# A two-helix minibinder against a peptidyl-prolyl isomerase

The target is a 70 kDa peptidyl-prolyl isomerase from Sarcocystidae, or possibly one domain of it: MERQQQIAESLRSKTWNEKLQWGLDTKNLGNSLYQQKKFTEAINAYQDCLLALDLGSTADQQEAAQRQLQIPAVLNLAACMLATKKYHRCKALCNVVLDLEPQSLKAIFRRALANFHLGELEEATQDLQRAYAMCGGRRPCETDEEFSATQQNLKEKLTTKSHSLLSTNSEKEQPTGVFCNAEDREKFLRKVNYYLHAISQQQTRYAKACQNMFSEGCLESSGGSGTQACKTGKLQLERLPNQVSSMFPLTLFKCSKCSFCARRAEKVE

The starting binder has 79 residues: MSEEERERREEEEIKYPEKLRDFLLELQELFIEYRKSGGSSDADEKFSEAAKEIQRRGQYQFRQIMAELDAEDEESEEE

Modelled complex:
């Protein structure tokens, strides 16, 4: 509170270059604190560098400040929110970035992780599939038809919601924050696949739990409300995946035909 | 914790991101408007005046929201 006010006052007299450099230095301090796992201090640093809001008097200066400082700081703040389990705040910060940069790979992935931890599995799946497709990846065990449908669906969603000035004429799926090399891209794709498989396994365990409940309890009616209740009334179980997971061990649904799932189970051990 | 209390905490959690979104989108819309004008002397003046107002409002609002978040964090720790 008082610290933020003092910072704003000290910056008022500085030039644009000095304000931008102070902001970049403060963001780098936040990055260092983040790597030390001092997340509360990192959050404070990222919030402080956003206080340099008067970053120029020309459109070019303001756009450069938004691109070079403000958007990266918001992305880093979102990463801190993931690390401190503030998933609603992380999701909202990622949405801020995506309203400005619809092709931000980091924002899409971090929003997917926030939604995953919030139990919003359909939203997490959509973002994970979008991130995977943007990097040119194909999910393990995905058929050619599924891959083509996923790519077309993602392209349709991208073309209908972007700000026109943020779009390029090329229309190609080009992730922002491009990877330095193929190894980093492959590591990212493995992370995305990990979460996609975790979601699929969780949904399969839920469906099996519903089936077991009906086979034990529904003997009085051949077409009773129990079947309809399983289809419609079990949304609450889907919204609480941790409770469903505790009912059924992770090893209950093994996929012996997918080498990715077999390797993942071996690593989680 | 009641459903109403959980929803209230969620709304408070996103206050800072929502204000940040409004601020950054206002600036971006201003960039767009400026570029449509072709960069005349009149457009430069209108941009500068609008940007100053957006930034002044944003700095005031961010200070208010940060003060509220700090107070809420202290309150939560007591429980």
């Amino acid at each position: 509170m008082e610290r933020q006010q003092q910072i704003a006052e000290s910056l008022r007299s500085k030039t644009w270059n000095e304000k931008l450099q102070w902001g970049l230095d403060t963001k780098n301090l936040g990055n260092s604190l983040y790597q030390q796992k001092k997340f509360t201090e990192a959050i404070n640093a990222y919030q402080d560098c956003l206080l340099a809001l008067d970053l120029g008097s020309t459109a070019d200066q303001q756009e450069a400040a938004q691109r070079q400082l403000q958007i990266p700081a918001v992305l880093n703040l979102a990463a801190c929110m993931l690390a401190t389990k503030k998933y609603h705040r992380c999701k909202a910060l990622c949405n801020v970035v995506l309203d400005l940069e619809p092709q931000s790979l980091k924002a899409i992935f971090r929003r997917a992780l926030a939604n995953f931890h919030l139990g919003e599995l359909e939203e997490a799946t959509q973002d994970l599939q979008r991130a995977y497709a943007m990097c040119g990846g194909r999910r393990p065990c995905e058929t050619d038809e599924e891959f083509s449908a996923t790519q077309q669906n993602l392209k349709e969603k991208l073309t209908t919601k972007s700000h026109s000035l943020l779009s390029t004429n090329s229309e190609k799926e080009q992730p922002t924050g491009v990877f330095c090399n193929a190894e980093d891209r492959e590591k990212f794709l493995r992370k995305v696949n990990y979460y996609l498989h975790a979601i699929s396994q969780q949904q399969t365990r839920y469906a099996k739990a519903c089936q077991n409940m009906f086979s034990e309890g529904c003997l009085e009616s051949s077409g009773g409300s129990g079947t309809q209740a399983c289809k419609t009334g079990k949304l609450q179980l889907e919204r609480l995946p941790n409770q469903v997971s505790s009912m059924f061990p992770l090893t209950l649904f093994k996929c012996s035909k997918c080498s990715f799932c077999a390797r993942r189970a071996e690593k989680v051990e | 914790m009641s459903e109403e209390e959980r929803e209230r905490r969620e709304e408070e959690e996103i206050k800072y991101p929502e204000k940040l979104r409004d601020f950054l989108l206002e600036l971006q819309e201003l960039f767009i408007e400026y570029r449509k004008s072709g960069g005349s002397s009149d457009a430069d003046e209108k941009f500068s005046e609008a940007a100053k107002e957006i930034q002044r409002r944003g700095q005031y609002q961010f200070r208010q929201i940060m003060a509220e978040l700090d107070a809420e964090d202290e309150e939560s720790e007591e429980e």

The site is mostly helical, with a loop running from target L53 to T58. It includes hydrophobic target residues such as L50, L51, L93 and L100, and charged ones such as D60, E63, R89 and D99. Every structure here, and every effect of a sequence change, is computed rather than measured.

## Target L53 and the neighboring helices

The binder is altered by Q59N and F62N, at two positions on its second helix that both rest on target L53. Its predicted grip is thereby greatly loosened. No reliable pose emerges. Small, polar asparagines probably cover a leucine poorly, though the two changes cannot be judged separately.

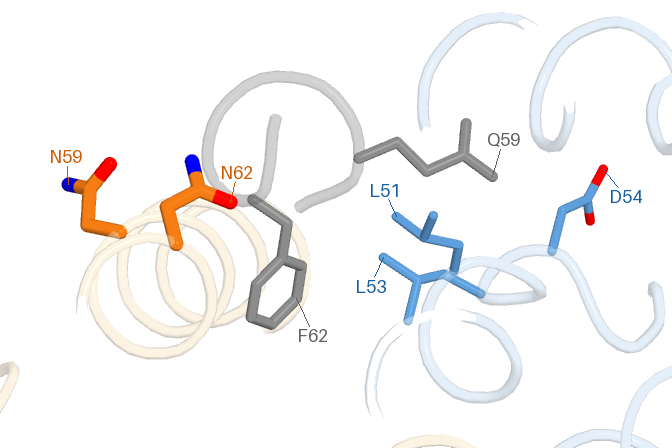
Q59N and F62N overlaid on the earlier pose near target L51, L53 and D54, with old side chains gray, new ones orange and target residues blue. The close-ups each come from a single predicted structure, whose polar contacts are dashed; the text goes by what most predictions agree on, which may be fewer bonds.

The next variant makes E13D, Q28R, Q55K and Q64E. Binder E13 has a backbone hydrogen bond to target R89, and Q28 touches target L100. Binder Q55 hydrogen-bonds to the target's L53 backbone and Q62, while Q64 has no lasting contact. Should the binder carry all four, its predicted affinity falls sharply. Its placement becomes uncertain, perhaps because lysine cannot accept hydrogen bonds as glutamine can.

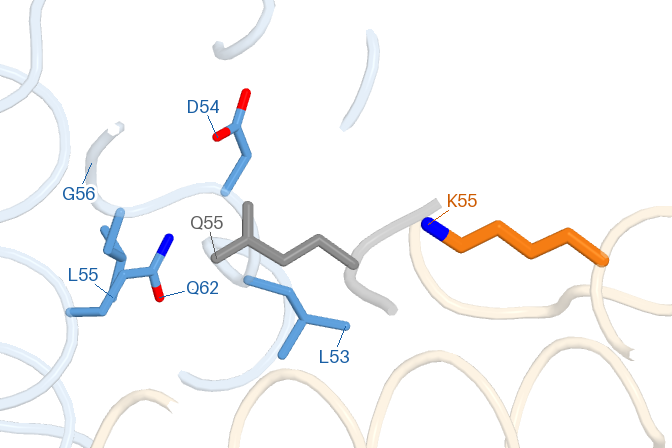
Q55K overlaid on the earlier pose, with target L53, D54 and Q62.

L20G and L25I change first-helix leucines that meet target V74 and target D99 and L100, respectively. Binding-wise, the variant is predicted to be badly impaired. The complex has no dependable arrangement. Glycine removes a side chain and, like β-branched isoleucine, suits a helix less than leucine does.

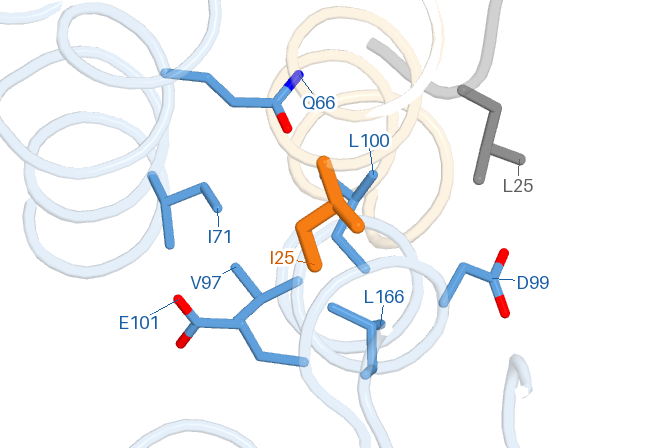
L25I overlaid on the earlier pose, with target D99 and L100.

F62L replaces a binder ring that lies against target L53. For this variant, the modelled interface binds far better, and it becomes the running best. The leucine meets target L51 instead. Binder Q55 shifts its backbone hydrogen bond from target L53 to L55, Q59 gains one to the target L50 backbone, and F23 leaves target L53. A smaller hydrophobic side chain may let the helix settle differently against the loop.

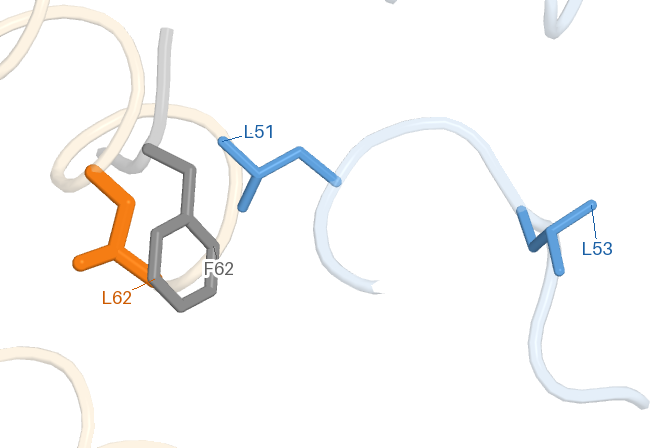
F62L with target L51 and L53.

## Along the binder's first helix

The binder is altered by E10L and F23Y, where E10 touches target H88 and F23 only grazes target L55 and Q70. Its predicted grip is thereby tightened, and both changes are carried forward. L10 stays on target H88, Y23 still just brushes target Q70, and binder S48 now reaches target S57. Leucine may cover the histidine better, but the contacts do little to explain the gain.

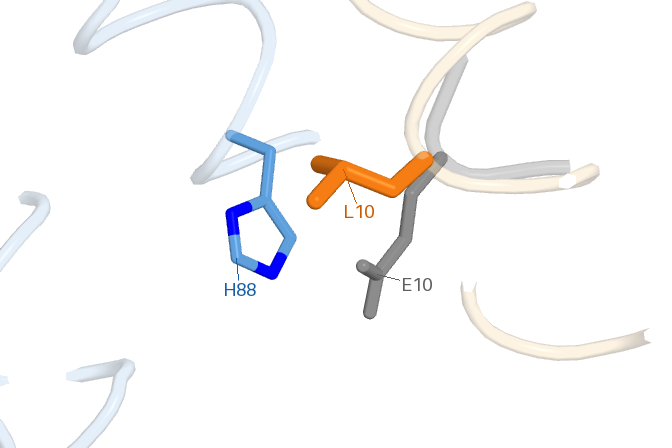
E10L with target H88.

Q28I changes a glutamine that leans on target L100. Should the binder carry it, its expected affinity drops steeply. No convincing pose remains. A leucine neighbor does not guarantee that a hydrophobic residue fits: branching near the backbone may crowd the contact, or the amide may be needed.

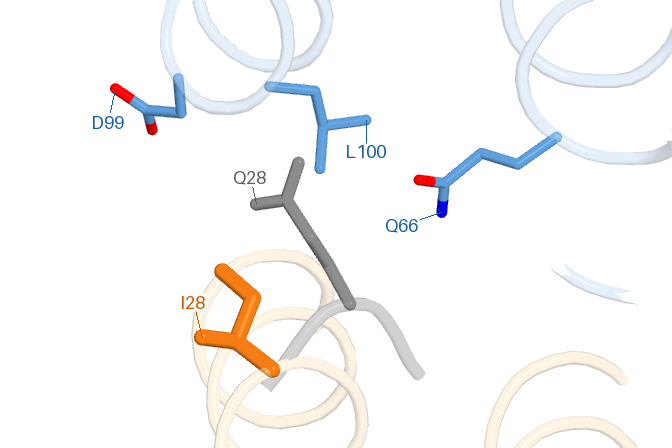
Q28I overlaid on the earlier pose, with target Q66, D99 and L100.

E13Q, P17G, L27E and L62E come together. Binder E13 contacts target H88 and R89, P17 sits on target R89, A92 and L93, L27 skims target Q62 and Q70, and L62 meets target L51. In predicted binding, the variant is severely impaired. Its position is unresolved. Putting a charge against target L51 and stripping position 17 of its side chain are both plausible causes.

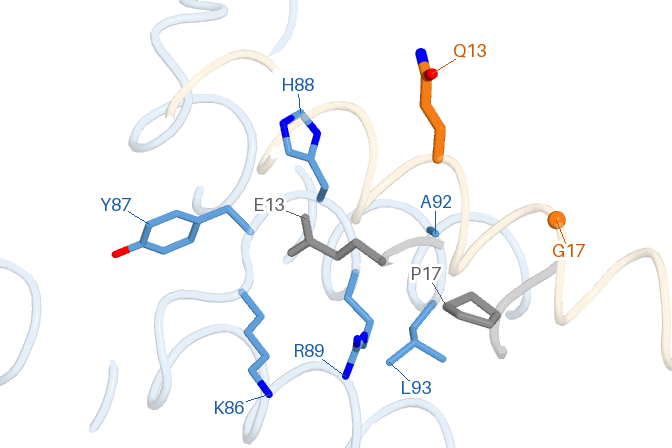
E13Q and P17G overlaid on the earlier pose, with target H88, R89, A92 and L93.

F31Q replaces a binder ring lying across target A59 and E63. For this variant, the modelled interface binds far worse. There is no trustworthy pose, which suggests that a flexible amide cannot replace a broad nonpolar face on this target helix.

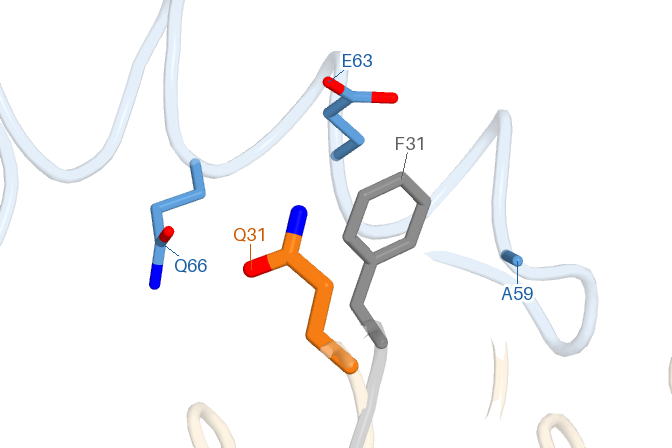
F31Q overlaid on the earlier pose, with target A59, E63 and Q66.

The binder is altered by L10Y, L24A, F47T and Q59F. Its L10 touches target H88, L24 meets target Q66, Q70 and L100, F47 covers target S57 to A59 and Q62, and Q59 contacts target L51 and the L53 backbone. Its predicted grip is thereby much loosened. The docking is uncertain. Shrinking L24 and F47 probably removes useful packing, although neither change is isolated.

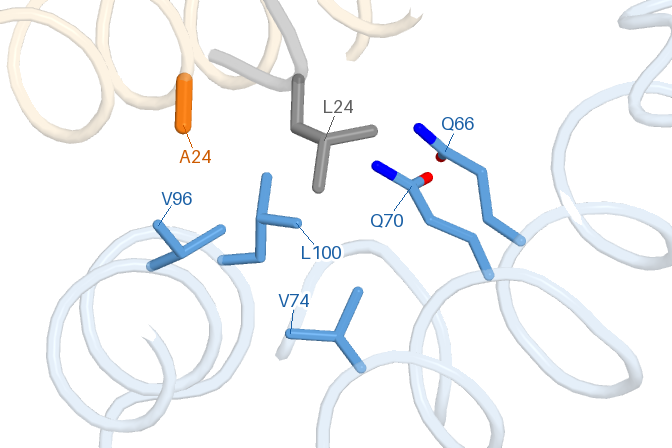
L24A with target Q66, Q70 and L100.

I14M and L20F change binder residues that touch target H88 and A92, and target V74, respectively. Should the binder carry both, its computed affinity falls a long way. No firm pose is found. Both replacements are hydrophobic, so shape is the likelier problem. With the earlier glycine variant, this hints that position 20 prefers a medium-sized side chain.

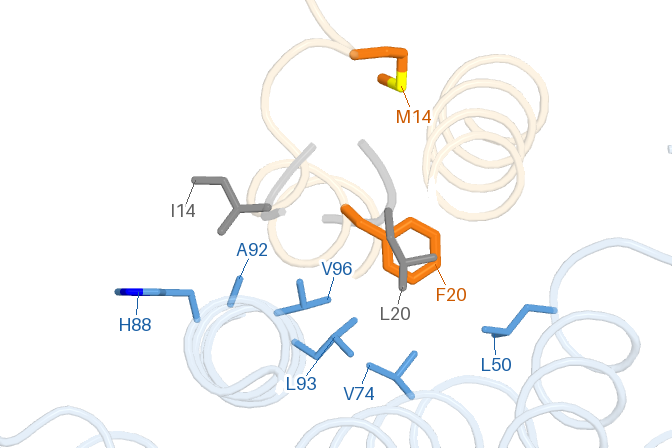
L20F and I14M overlaid on the earlier pose, with target V74, H88 and A92.

## Target L50, L51, R89 and the loop

The next variant combines Y16W, P17Y, Q59R and L62F. Binder Y16 only grazes target Q47, L50, L51 and L77, and P17 sits on target R89, A92 and L93. Binder Q59 and L62 both touch target L51, with Q59 also bonded to the target L53 backbone. Binding-wise, the variant is predicted to be improved, and it becomes the running best.

W16 now presses on target Q47, L50 and L51, Y17 on target R89 and L93, and R59 and F62 on target L53. Binder E13 trades its backbone hydrogen bond to target R89 for a salt bridge, and L20 reaches target L50, while E13 and I14 leave target H88. Larger rings plausibly fill more of the surface, and removing proline may steady the helix. The return of F62 suggests that leucine's advantage depended on its neighbors, or that the other changes outweigh its loss.

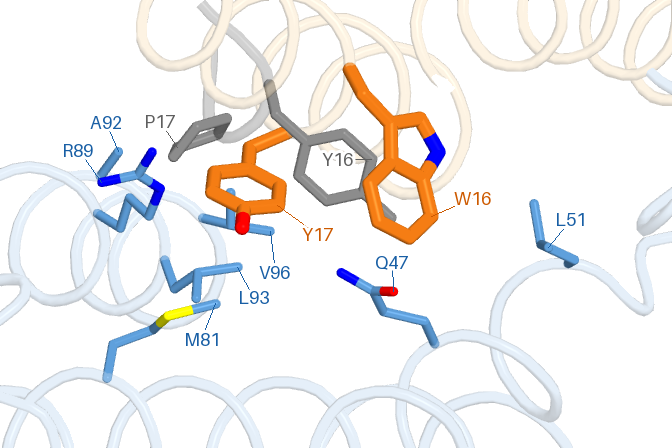
P17Y and Y16W with target Q47, L51, R89 and L93.

Y17E, F31Y, Q55N and M66F follow. Binder Y17 rests on target R89 and L93, F31 spans target A59, Q62, E63 and Q66, Q55 bonds to the backbone of target L53 and G56, and M66 touches target L51. For this variant, the modelled interface binds much worse. No pose is well supported. Glutamate may suit target L93 poorly, or asparagine may be too short to reach the loop.

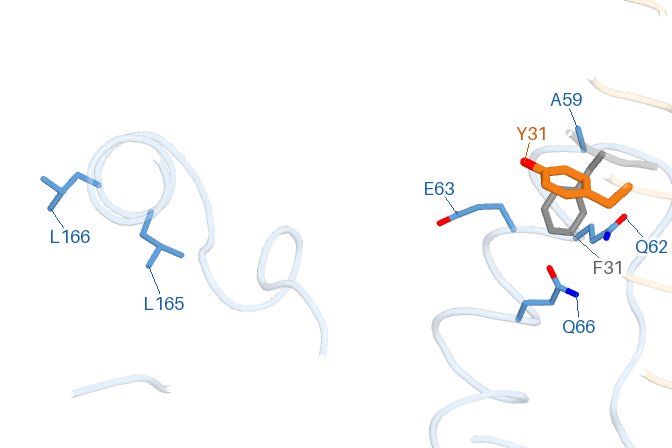
F31Y with target A59, Q62, E63 and Q66.

The binder is altered by A51D, at a second-helix position with no lasting target contact. Its predicted grip is thereby greatly loosened. D51 hydrogen-bonds to target Q62, binder Q28 bonds to target Q66, and binder R59 forms a salt bridge with target D54. However, binder W16 loses target Q47, L27 loses target Q62, and Q55 loses its bond to the target L53 backbone. The larger, charged side chain seems to disturb the fit, and new polar contacts need not repay that cost.

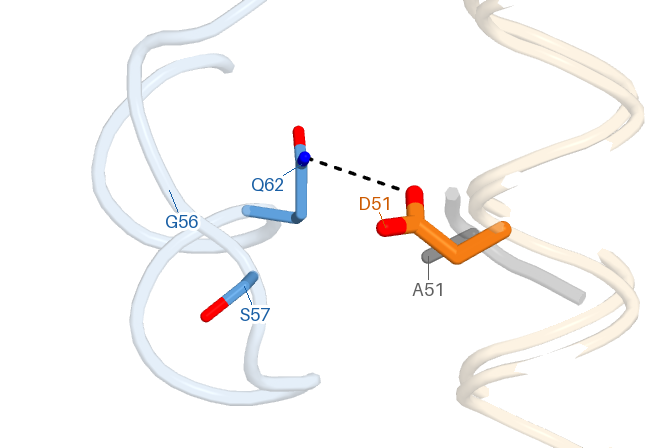
A51D with target G56, S57 and Q62.

## The target helix from A59 to Q70

I32E, Y34Q, R35A and R59Y come as a set. Binder I32 has no persistent contact, Y34 touches target A59, R35 forms a salt bridge with target D60, and R59 lies on target L53. Should the binder carry these changes, its expected affinity plunges. Its placement is unclear. Removing positive charge and adding negative charge near an acidic stretch is one likely cost.

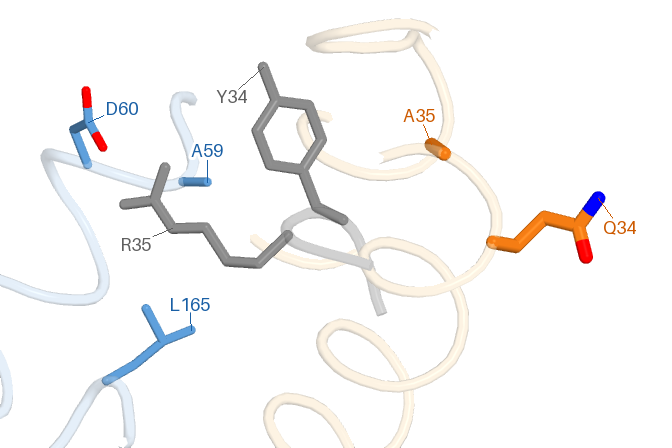
Y34Q and R35A overlaid on the earlier pose, with target A59 and D60.

F31H changes the binder ring that spans target A59, Q62, E63 and Q66. In predicted binding, the variant is heavily impaired. It has no reliable pose. Histidine is aromatic but smaller and more polar, so, as with glutamine, the loss of nonpolar surface probably matters.

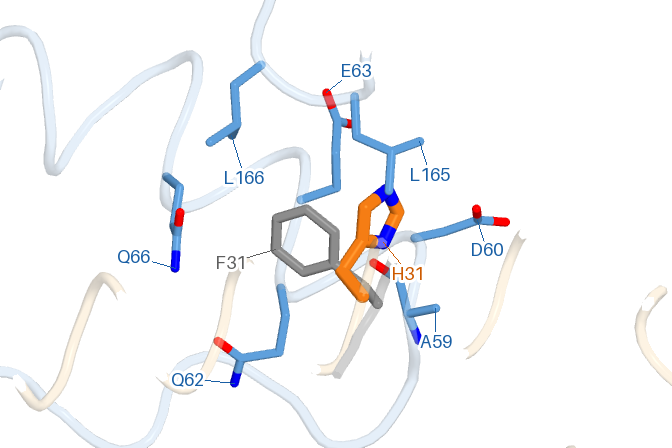
F31H overlaid on the earlier pose, with target A59, Q62, E63 and Q66.

L24Y and A67Q are made together. Binder L24 nestles among target Q66, Q70 and L100, with a backbone hydrogen bond to target Q66, while A67 has no regular contact. For this variant, the modelled interface binds far worse. No clear pose survives. Tyrosine may overfill a space that alanine underfilled, though neither was tried alone.

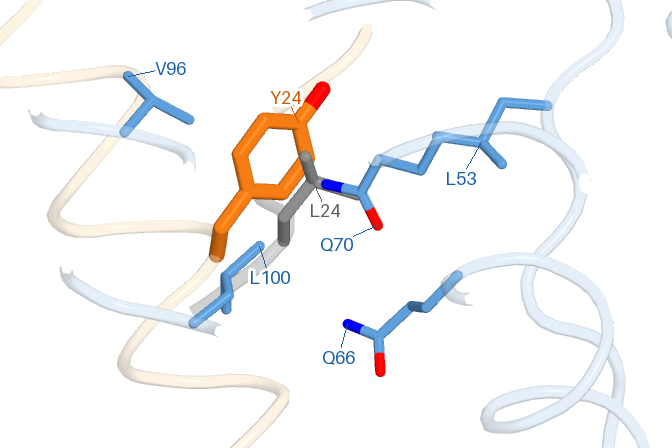
L24Y with target Q66, Q70 and L100.

## The interface as a whole

The overall best design carries E10L, Y16W, P17Y, F23Y and Q59R, with F62 restored. It has a confidently modelled interface and is predicted to bind far better than the start.

Its sequence is: MSEEERERRLEEEIKWYEKLRDYLLELQELFIEYRKSGGSSDADEKFSEAAKEIQRRGRYQFRQIMAELDAEDEESEEE

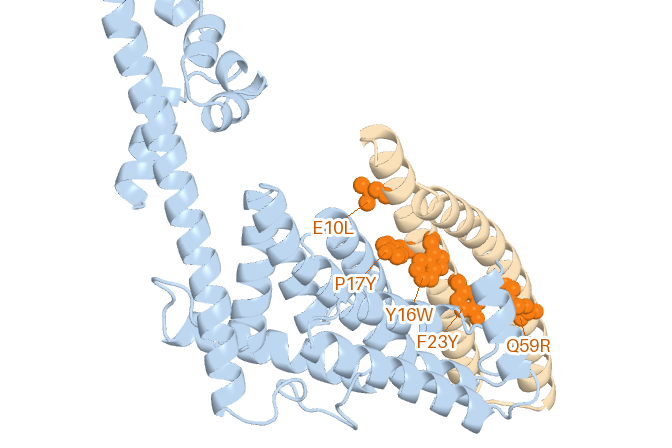
The final complex, with the target pale blue, the binder pale orange and side chains that differ from the start as orange spheres.

The predictions favor hydrophobic cover for the target's leucines. Binder W16, L20 and M66 cover target L50 and L51, binder Y17 covers target L93, and binder L24 and L25 meet target L100. Binder Y23, the long R59 side chain and F62 gather on target L53, although leucine also serves at position 62. Binder L10 lies on target H88 and R89, and the rings of F31, Y34 and F47 surround target A59.

Around this packing, the favored design pairs binder E13 with target R89, R21 with target D99 and R35 with target D60. Binder Q55 hydrogen-bonds to the target loop's backbone, and Q28 to the backbone of target L100.

Single changes give the clearest guidance on what to avoid: the predictions favor binder F31 over glutamine or histidine, Q28 over isoleucine, and A51 over aspartate. More tentatively, since the evidence comes from combined changes, they disfavor resizing binder L20 or L24 and placing small polar or acidic residues at positions 17 and 62.